The target was acylphosphatase.

Target sequence: MSEEKRVKLVIFGIVQGVFYRTSAIKEAKMLTIVGWIKNRSDSSVECIAEGTRSNLEKFISWCKNGPPHAKVERIDVEWLEPTNEFTNFEIKYY

Starting nanobody, numbered sequentially along the chain: QVQLVESGGGLVQAEGSLRLSCLVSGDISSSYLMGWYRQAPGKQREFVARINEYGYSSYADSVRGRFTISKDNSKKTLYLQMGSLQPEDTAVYYCRLNSYGPYWGQGTQVTVSS

A model of the two together, with the target as the first chain:
């Protein structure tokens, strides 16, 4: 069954300053995921992603490891209904 | 405004092929996500394939290996090449554009006879 979903991720660990966001953009592009990813002031990374459920599961699996110098300790995952508001996947600076 | 017009549907024998086209008219941004969805009678509309502005594509498991999505930016046209068609592929196929909100076409009927 093909289903489009939305997920909110909050990623904790050594995840800022290690190219996490730029690496996530590459993964999201290959999986045709749209949304955004940003650094939070508490040193976590926050992401909103929309795509097929199967591709979002692959994306979350990638996020658990991240790029080589990241150390992901925990990911909070919240599954949501898509809003279809996004056209690409980009870094959000605010 | 943006309009999407699907074409290329029809009746085909099982194991046959069809190519669907979706012509996009109106103002669209260069940053977009397009796709194909289908709806069989009595079923919910389901995802078939999508392609982004970078040319990456993804497919529903039921069509992977048999269908190929592509686009021609100069002609503003999205394509779905459907091969090895089976009766369960029978549906109305819809083009979708995710720029400025989701836009849908009116659909084109694909019927696969056994």
């Amino acid at each position: 069954m093909s289903e489009e979903k939305r997920v909110k991720l909050v990623i904790f660990g050594i995840v800022q300053g290690v190219f996490y966001r730029t690496s996530a953009i590459k993964e999201a592009k290959m999986l045709t995921i749209v949304g955004w990813i940003k650094n939070r002031s508490d040193s976590s990374v926050e992401c909103i992603a929309e795509g097929t459920r199967s591709n979002l599961e692959k994306f979350i699996s990638w996020c658990k490891n991240g790029p080589p110098h990241a150390k992901v300790e925990r990911i909070d995952v919240e599954w949501l209904e898509p809003t279809n508001e996004f056209t690409n996947f980009e870094i959000k600076y605010y | 405004q943006v309009q999407l017009v699907e074409s290329g549907g029809g009746l085909v024998q099982a194991e046959g092929s069809l190519r669907l086209s979706c012509l996009v008219s109106g103002d669209i941004s260069s940053s977009y996500l397009m796709g194909w969805y289908r709806q069989a009678p009595g079923k919910q509309r389901e995802f078939v394939a999508r392609i982004n502005e970078y040319g990456y594509s993804s497919y529903a498991d039921s069509v992977r290996g048999r269908f190929t999505i592509s686009k021609d930016n100069s002609k503003k046209t999205l394509y779905l090449q459907m091969g090895s068609l089976q009766p369960e592929d029978t549906a109305v196929y819809y083009c979708r554009l995710n720029s400025y909100g989701p836009y849908w076409g009116q659909g084109t009927q694909v019927t696969v006879s056994s």

All structures and binding changes described here were predicted by a computational model, and none was observed in an experiment.

The first step was E53Q+P102L. The binder's Glu53, in CDR2, had no steady contact, while Pro102, in CDR3, rested on the target's Asn84. The binder bearing both mutations was predicted to stick better than the starting design and became the incumbent. Gln53 also lacked a steady partner, but Leu102 lay against the target's Glu85 and Thr87. The binder's Tyr32 gained a hydrogen bond to the target's Ile33 backbone and packing on Val34 and Asn88. This extra packing may have helped, though neither mutation could be credited alone.

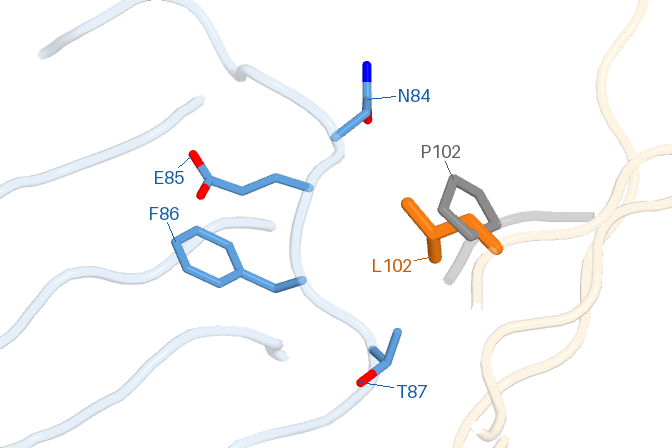
P102L beside target residues Asn84 to Thr87, with the old binder laid onto the new pose, the old side chain gray, the new one orange and the target blue. In every panel, a dashed line is a polar contact in that particular model; the discussion ignores those that don't recur across predictions.

Next came N52Y+N98T+G101Q. The binder's Asn52 hydrogen-bonded to the target's Lys29 backbone, Asn98 bonded to the Phe86 backbone and packed on Thr87, and Gly101 grazed Thr87. The predicted outcome against the incumbent was a large loss. The model could not place the variant with confidence, so new contacts could not be read. Replacing both backbone-binding asparagines was a plausible cause.

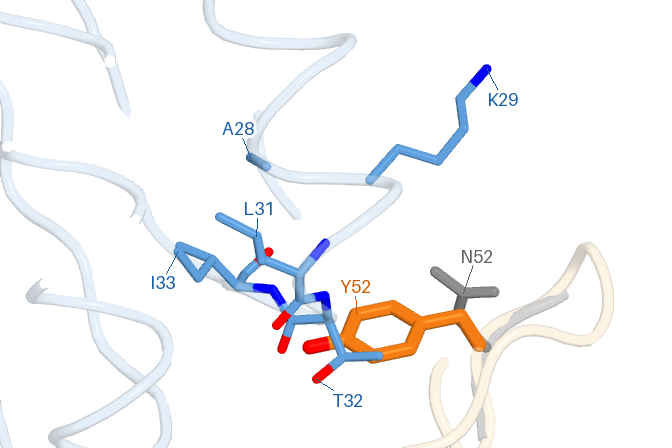
N52Y near the target's Lys29 and Thr32, with the variant laid onto the earlier pose.

R96H+N98Y+L102F lay wholly in CDR3. Arg96 hydrogen-bonded to the target's Asn84, Asn98 held the Phe86 backbone, and Leu102 covered Glu85 and Thr87. Together, the mutations were a severe setback for predicted binding. Again no reliable pose emerged. Three rings may have been hard to fit against this target loop.

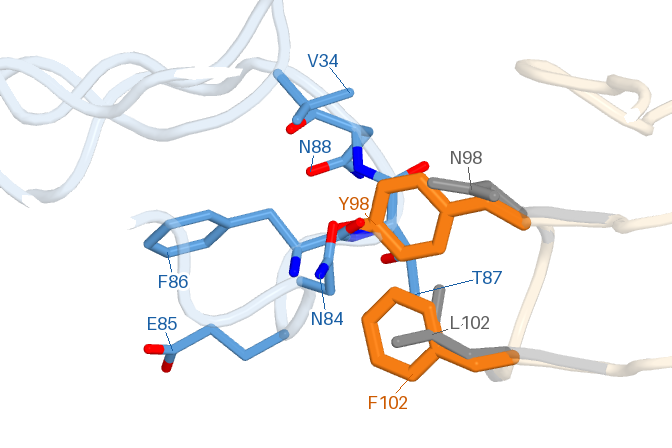
N98Y+L102F near target residues Asn84 to Asn88, with the variant laid onto the earlier pose.

N98L changed only the binder's Asn98, with its bond to the target's Phe86 backbone and packing on Thr87. As far as predicted binding went, it was detrimental. Leu98 merely brushed the target's Glu4 and Asn84. The binder's Arg96 gained a salt bridge to Glu4, but Tyr32 and Asp61 lost hydrogen bonds and Phe47 lost its packing on Glu4. Leucine resembles asparagine in size but has no side-chain hydrogen-bonding group, which suggested that polarity mattered here.

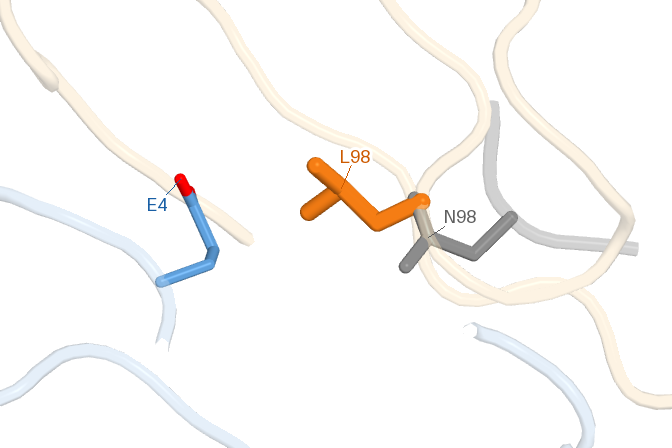
N98L and the target's Glu4, with the old binder laid onto the new pose.

Y59F removed the hydroxyl from a CDR2 tyrosine that only skimmed the target's Glu3. Predicted affinity was maintained, and the incumbent stayed. Phe59 skimmed Glu3 in the same way, so the hydroxyl apparently contributed little.

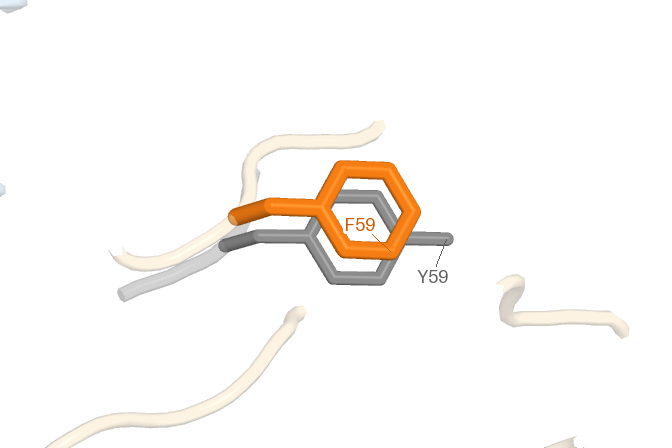
Y59F, with no target residue near enough to be drawn.

In R96H+Y100G, the binder's Arg96 had been bonded to the target's Asn84, and Tyr100 had lightly touched Thr87. The variant was predicted to stick less well than the incumbent. His96 had no steady contact, while Gly100 still grazed Thr87. The binder's Tyr32, Arg50 and Asp61 lost hydrogen bonds, and Arg64 came near the target's like-charged Lys58. Histidine probably lacked arginine's reach, though glycine could also have loosened the loop.

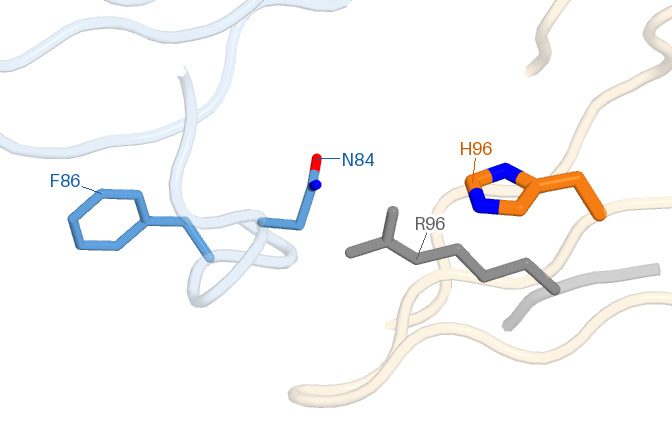
R96H beside the target's Asn84 and Phe86.

G101S+L102D replaced the binder's Gly101, marginally in contact with the target's Thr87, and Leu102, which packed on Glu85 and Thr87. The computed outcome was a wash, leaving the incumbent in place. Neither new residue held a steady contact, and the binder's Tyr32 lost its bond to Ile33 and its packing on Val34 and Asn88. However, Ser31 gained a bond to the target's Thr87, Ser58 gained one to the Leu31 backbone, and Arg50 packed on Glu4. These gains may have offset the losses.

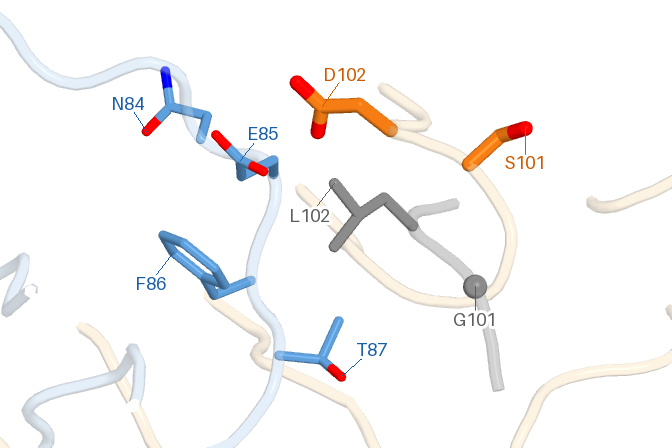
G101S+L102D near target residues Asn84 to Thr87.

Y32I altered a CDR1 tyrosine that bonded to the target's Ile33 backbone and packed on Val34, Thr87 and Asn88. It was a predicted improvement and gave the new incumbent. Ile32 only brushed Thr87, the binder's Leu102 left Glu85 and Thr87, and Asp61 lost its bond to Glu3. In exchange, Ser31 bonded to the target's Thr87, while Ser58 bonded to the Leu31 backbone and packed on Thr32. The benefit seemed to come from the binder settling differently, rather than from any contact made by isoleucine.

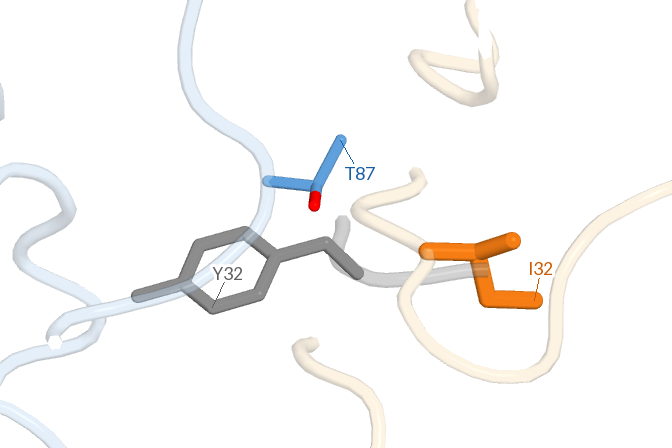
Y32I and the target's Thr87, with the old binder laid onto the new pose.

S57A+S99D involved two peripheral binder serines, Ser57 just touching the target's Thr32 and Ser99 just touching Thr87. For modelled binding, the pair was detrimental. Ala57 and Asp99 kept the same faint contacts, which left the loss unexplained.

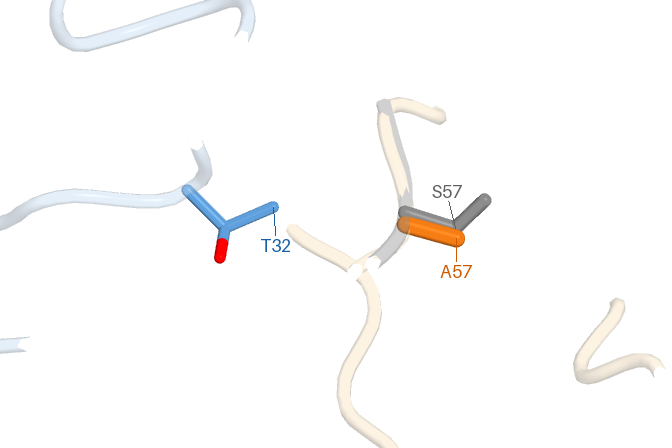
S57A beside the target's Thr32.

I32Y+S99D+Y100R followed. The binder's Ile32 and Ser99 grazed the target's Thr87, and Tyr100 had no steady partner. Predicted affinity improved, and this variant became the incumbent. Tyr32 and Asp99 likewise only grazed Thr87, and Arg100 found no lasting contact, so the contacts did not account for the gain. With tyrosine restored, position 32 evidently did not require isoleucine. S99D had now appeared in both a loss and a gain, showing how little a combined step says about one mutation.

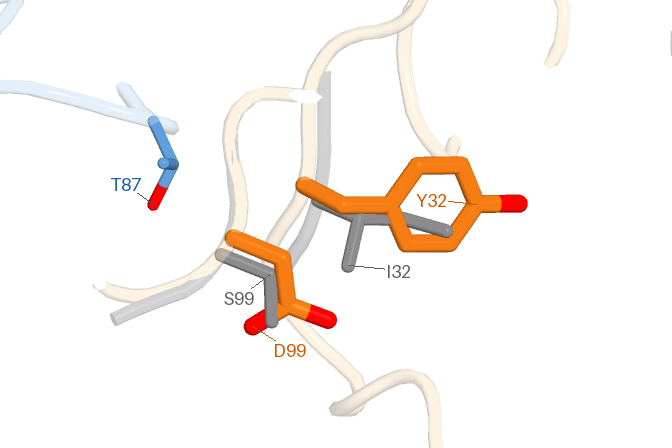
I32Y+S99D beside the target's Thr87.

Before Q53Y+Y54E+R100Y, the binder's Gln53 lightly touched the target's Thr87 and Asn88, Tyr54 packed on Lys29, and Arg100 had no steady contact. The variant was predicted to stick far less well than the incumbent. Tyr53 bonded to and packed on Lys29, but Glu54 made no steady contact despite its complementary charge, and Tyr100 just reached Thr87. The binder's Tyr32 regained its contacts with Ile33, Val34 and Asn88, while Ser31 lost its bonds to Thr87 and Tyr37 its packing on Glu4. Losing the ring at position 54 and the Ser31 bonds may have outweighed the gains.

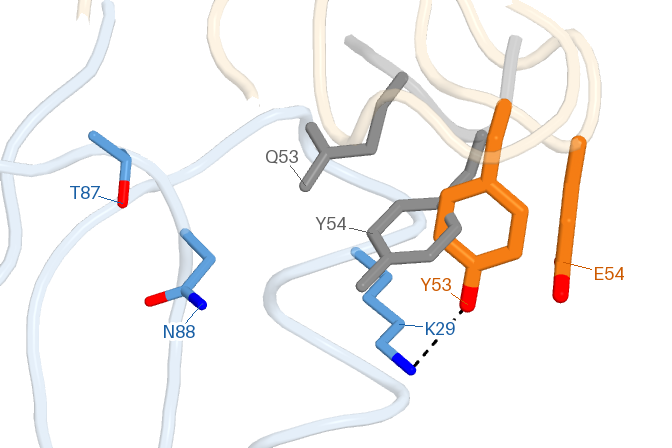
Q53Y+Y54E with the target's Lys29, Thr87 and Asn88.

Y56F+L102W changed the binder's Tyr56, which lay on the target's helical Lys29 and Met30, and Leu102, which now packed on Asn84. The predicted outcome was a large loss. Phe56 kept the same packing, whereas Trp102 hardly touched Asn84. Tryptophan may have been too bulky, but a role for the missing tyrosine hydroxyl could not be excluded.

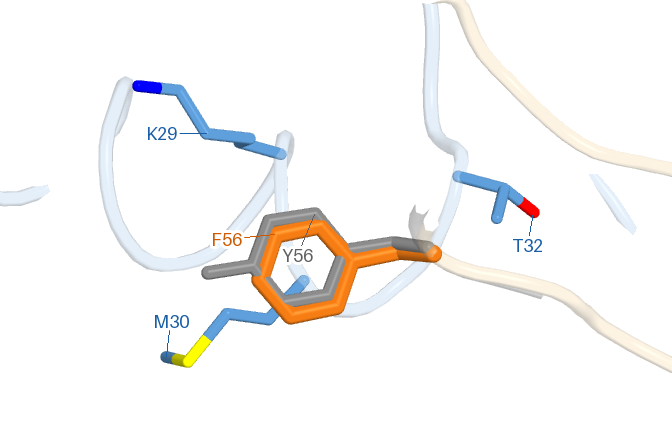
Y56F beside the target's Lys29, Met30 and Thr32.

In Y32I+N52S+R96S, the binder's Tyr32 had grazed the target's Thr87, Asn52 had bonded to the Lys29 backbone, and Arg96 to Asn84. The combination was a major setback for computed binding, and the pose was too uncertain to interpret. Since Y32I had been favorable earlier, suspicion fell on the serines, which were probably too short to preserve those bonds.

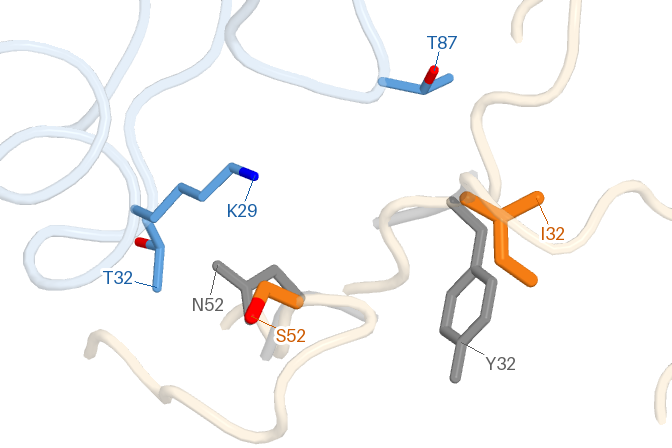
Y32I+N52S near the target's Lys29, Thr32 and Thr87.

Y56S replaced only the binder's ring that lay across the target's Lys29 and Met30. As far as predicted binding went, it was strongly detrimental. Ser56 made just glancing contact with Met30 and Thr32. Lysine and methionine both offer long nonpolar stretches, and a small hydroxyl-bearing side chain presumably could not cover them as the ring had.

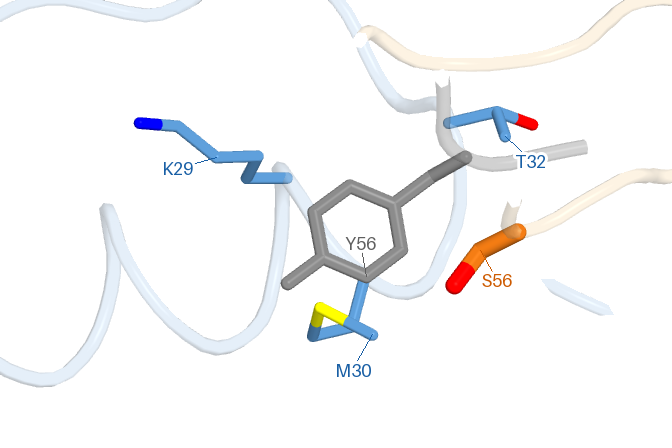
Y56S beside the target's Lys29, Met30 and Thr32.

Y54W enlarged the binder's other ring on the target's Lys29. Predicted affinity was about unchanged, and the incumbent was kept. Trp54 packed on Lys29 as tyrosine had. Taken with the glutamate tried earlier, this suggested that the position suited an aromatic face against the lysine, with no benefit from extra size.

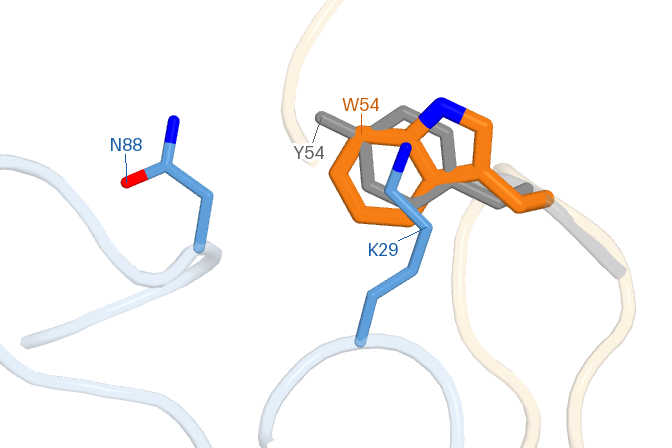
Y54W with the target's Lys29 and Asn88.

R96K+L102P changed two binder residues that met the target's Asn84, Arg96 by a hydrogen bond and Leu102 by packing. The variant was expected to stick less well than the incumbent. Lys96 scarcely reached Asn84, and Pro102 had no steady contact. Positive charge alone seemed unable to replace arginine's longer, branched hydrogen-bonding group, although the proline may have shared responsibility.

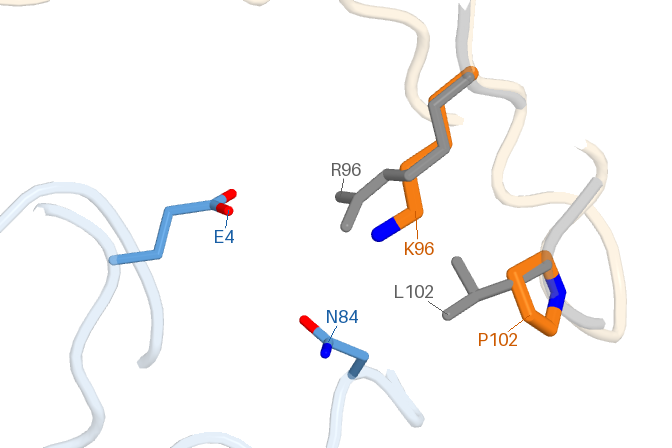
R96K+L102P near the target's Glu4 and Asn84.

Y32Q+L102F replaced the binder's Tyr32, lightly touching the target's Thr87, and Leu102, resting on Asn84. The modelled outcome was a large loss. Gln32 had no steady contact, while Phe102 still packed on Asn84. Such small contact changes did not explain the drop, though every variant with an aromatic residue at 102 had fared badly.

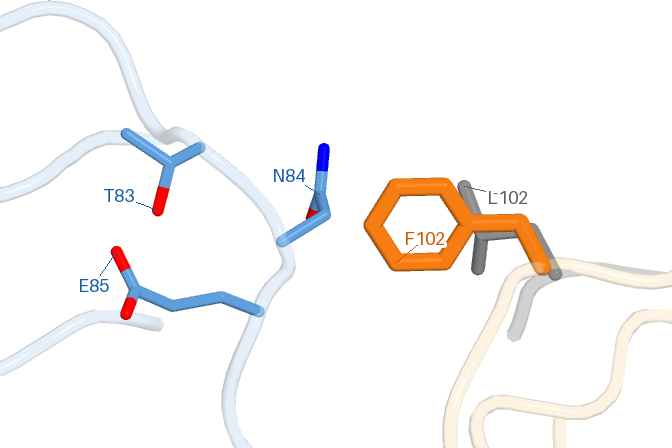
L102F beside the target's Thr83, Asn84 and Glu85.

In R50T+Q53Y+N98H, the binder's Arg50 had formed a salt bridge with the target's Glu4, bonded to the Thr32 backbone and packed on Thr32. Gln53 had brushed Thr87 and Asn88, and Asn98 had by now bonded to the Asn84 backbone while packing on Thr87. The set was a severe setback for predicted binding. Thr50 kept only the packing, Tyr53 had no steady contact, and the binder's Ser58 lost its Leu31 bond and Thr32 packing. His98 bonded to the target's Phe86 backbone and stayed on Thr87, so losing the arginine was the likeliest cause, though it was not tested alone.

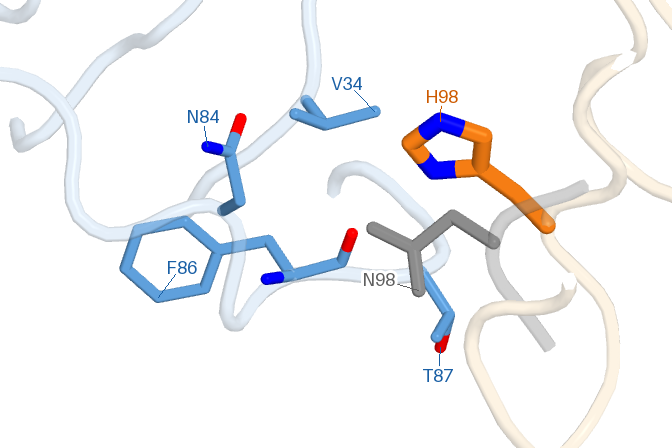
N98H with the target's Val34, Asn84, Phe86 and Thr87.

The best design overall came from the I32Y+S99D+Y100R step and differed from the start by E53Q+S99D+Y100R+P102L. It was predicted to bind far better than the starting nanobody, with a confidently modelled interface.

Final sequence: QVQLVESGGGLVQAEGSLRLSCLVSGDISSSYLMGWYRQAPGKQREFVARINQYGYSSYADSVRGRFTISKDNSKKTLYLQMGSLQPEDTAVYYCRLNDRGLYWGQGTQVTVSS

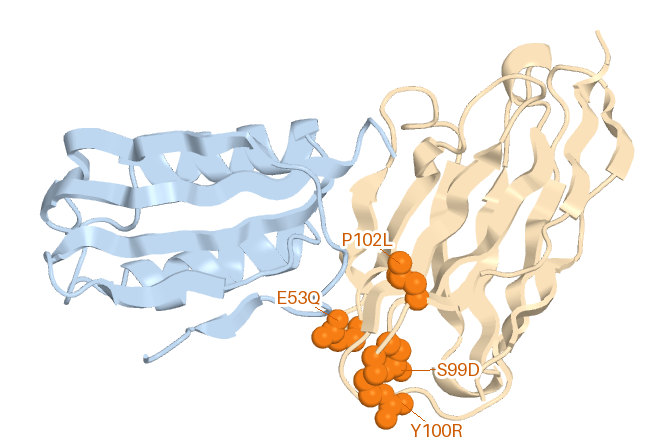
The final complex, with the target pale blue, the binder pale orange and side chains that differ from the start as orange spheres.

For this target, the predictions favored aromatic rings at binder positions 54 and 56 over the helix carrying Lys29 and Met30. Tyrosine or tryptophan served at 54, and tyrosine was the best-supported choice at 56. They also favored polar side chains able to reach the target's backbone: Asn52 to Lys29, Ser58 to Leu31, and Arg50 to Thr32, with that arginine also pairing with Glu4. The binder's framework residues Tyr37, Arg45, Phe47 and Trp104 covered the target's Met1, Glu4 and Thr52, but were never varied.

Along the target loop from Asn84 to Thr87, the predictions favored the binder's Ser31, Arg96 and Asn98 for hydrogen bonding, with leucine a workable choice at 102. They argued against a nonpolar residue at 98 and serine at 56. On the weaker evidence of combined mutations, they also disfavored shortening Arg50 or Arg96, replacing Asn52, and placing glutamate at 54 or a large aromatic ring at 102.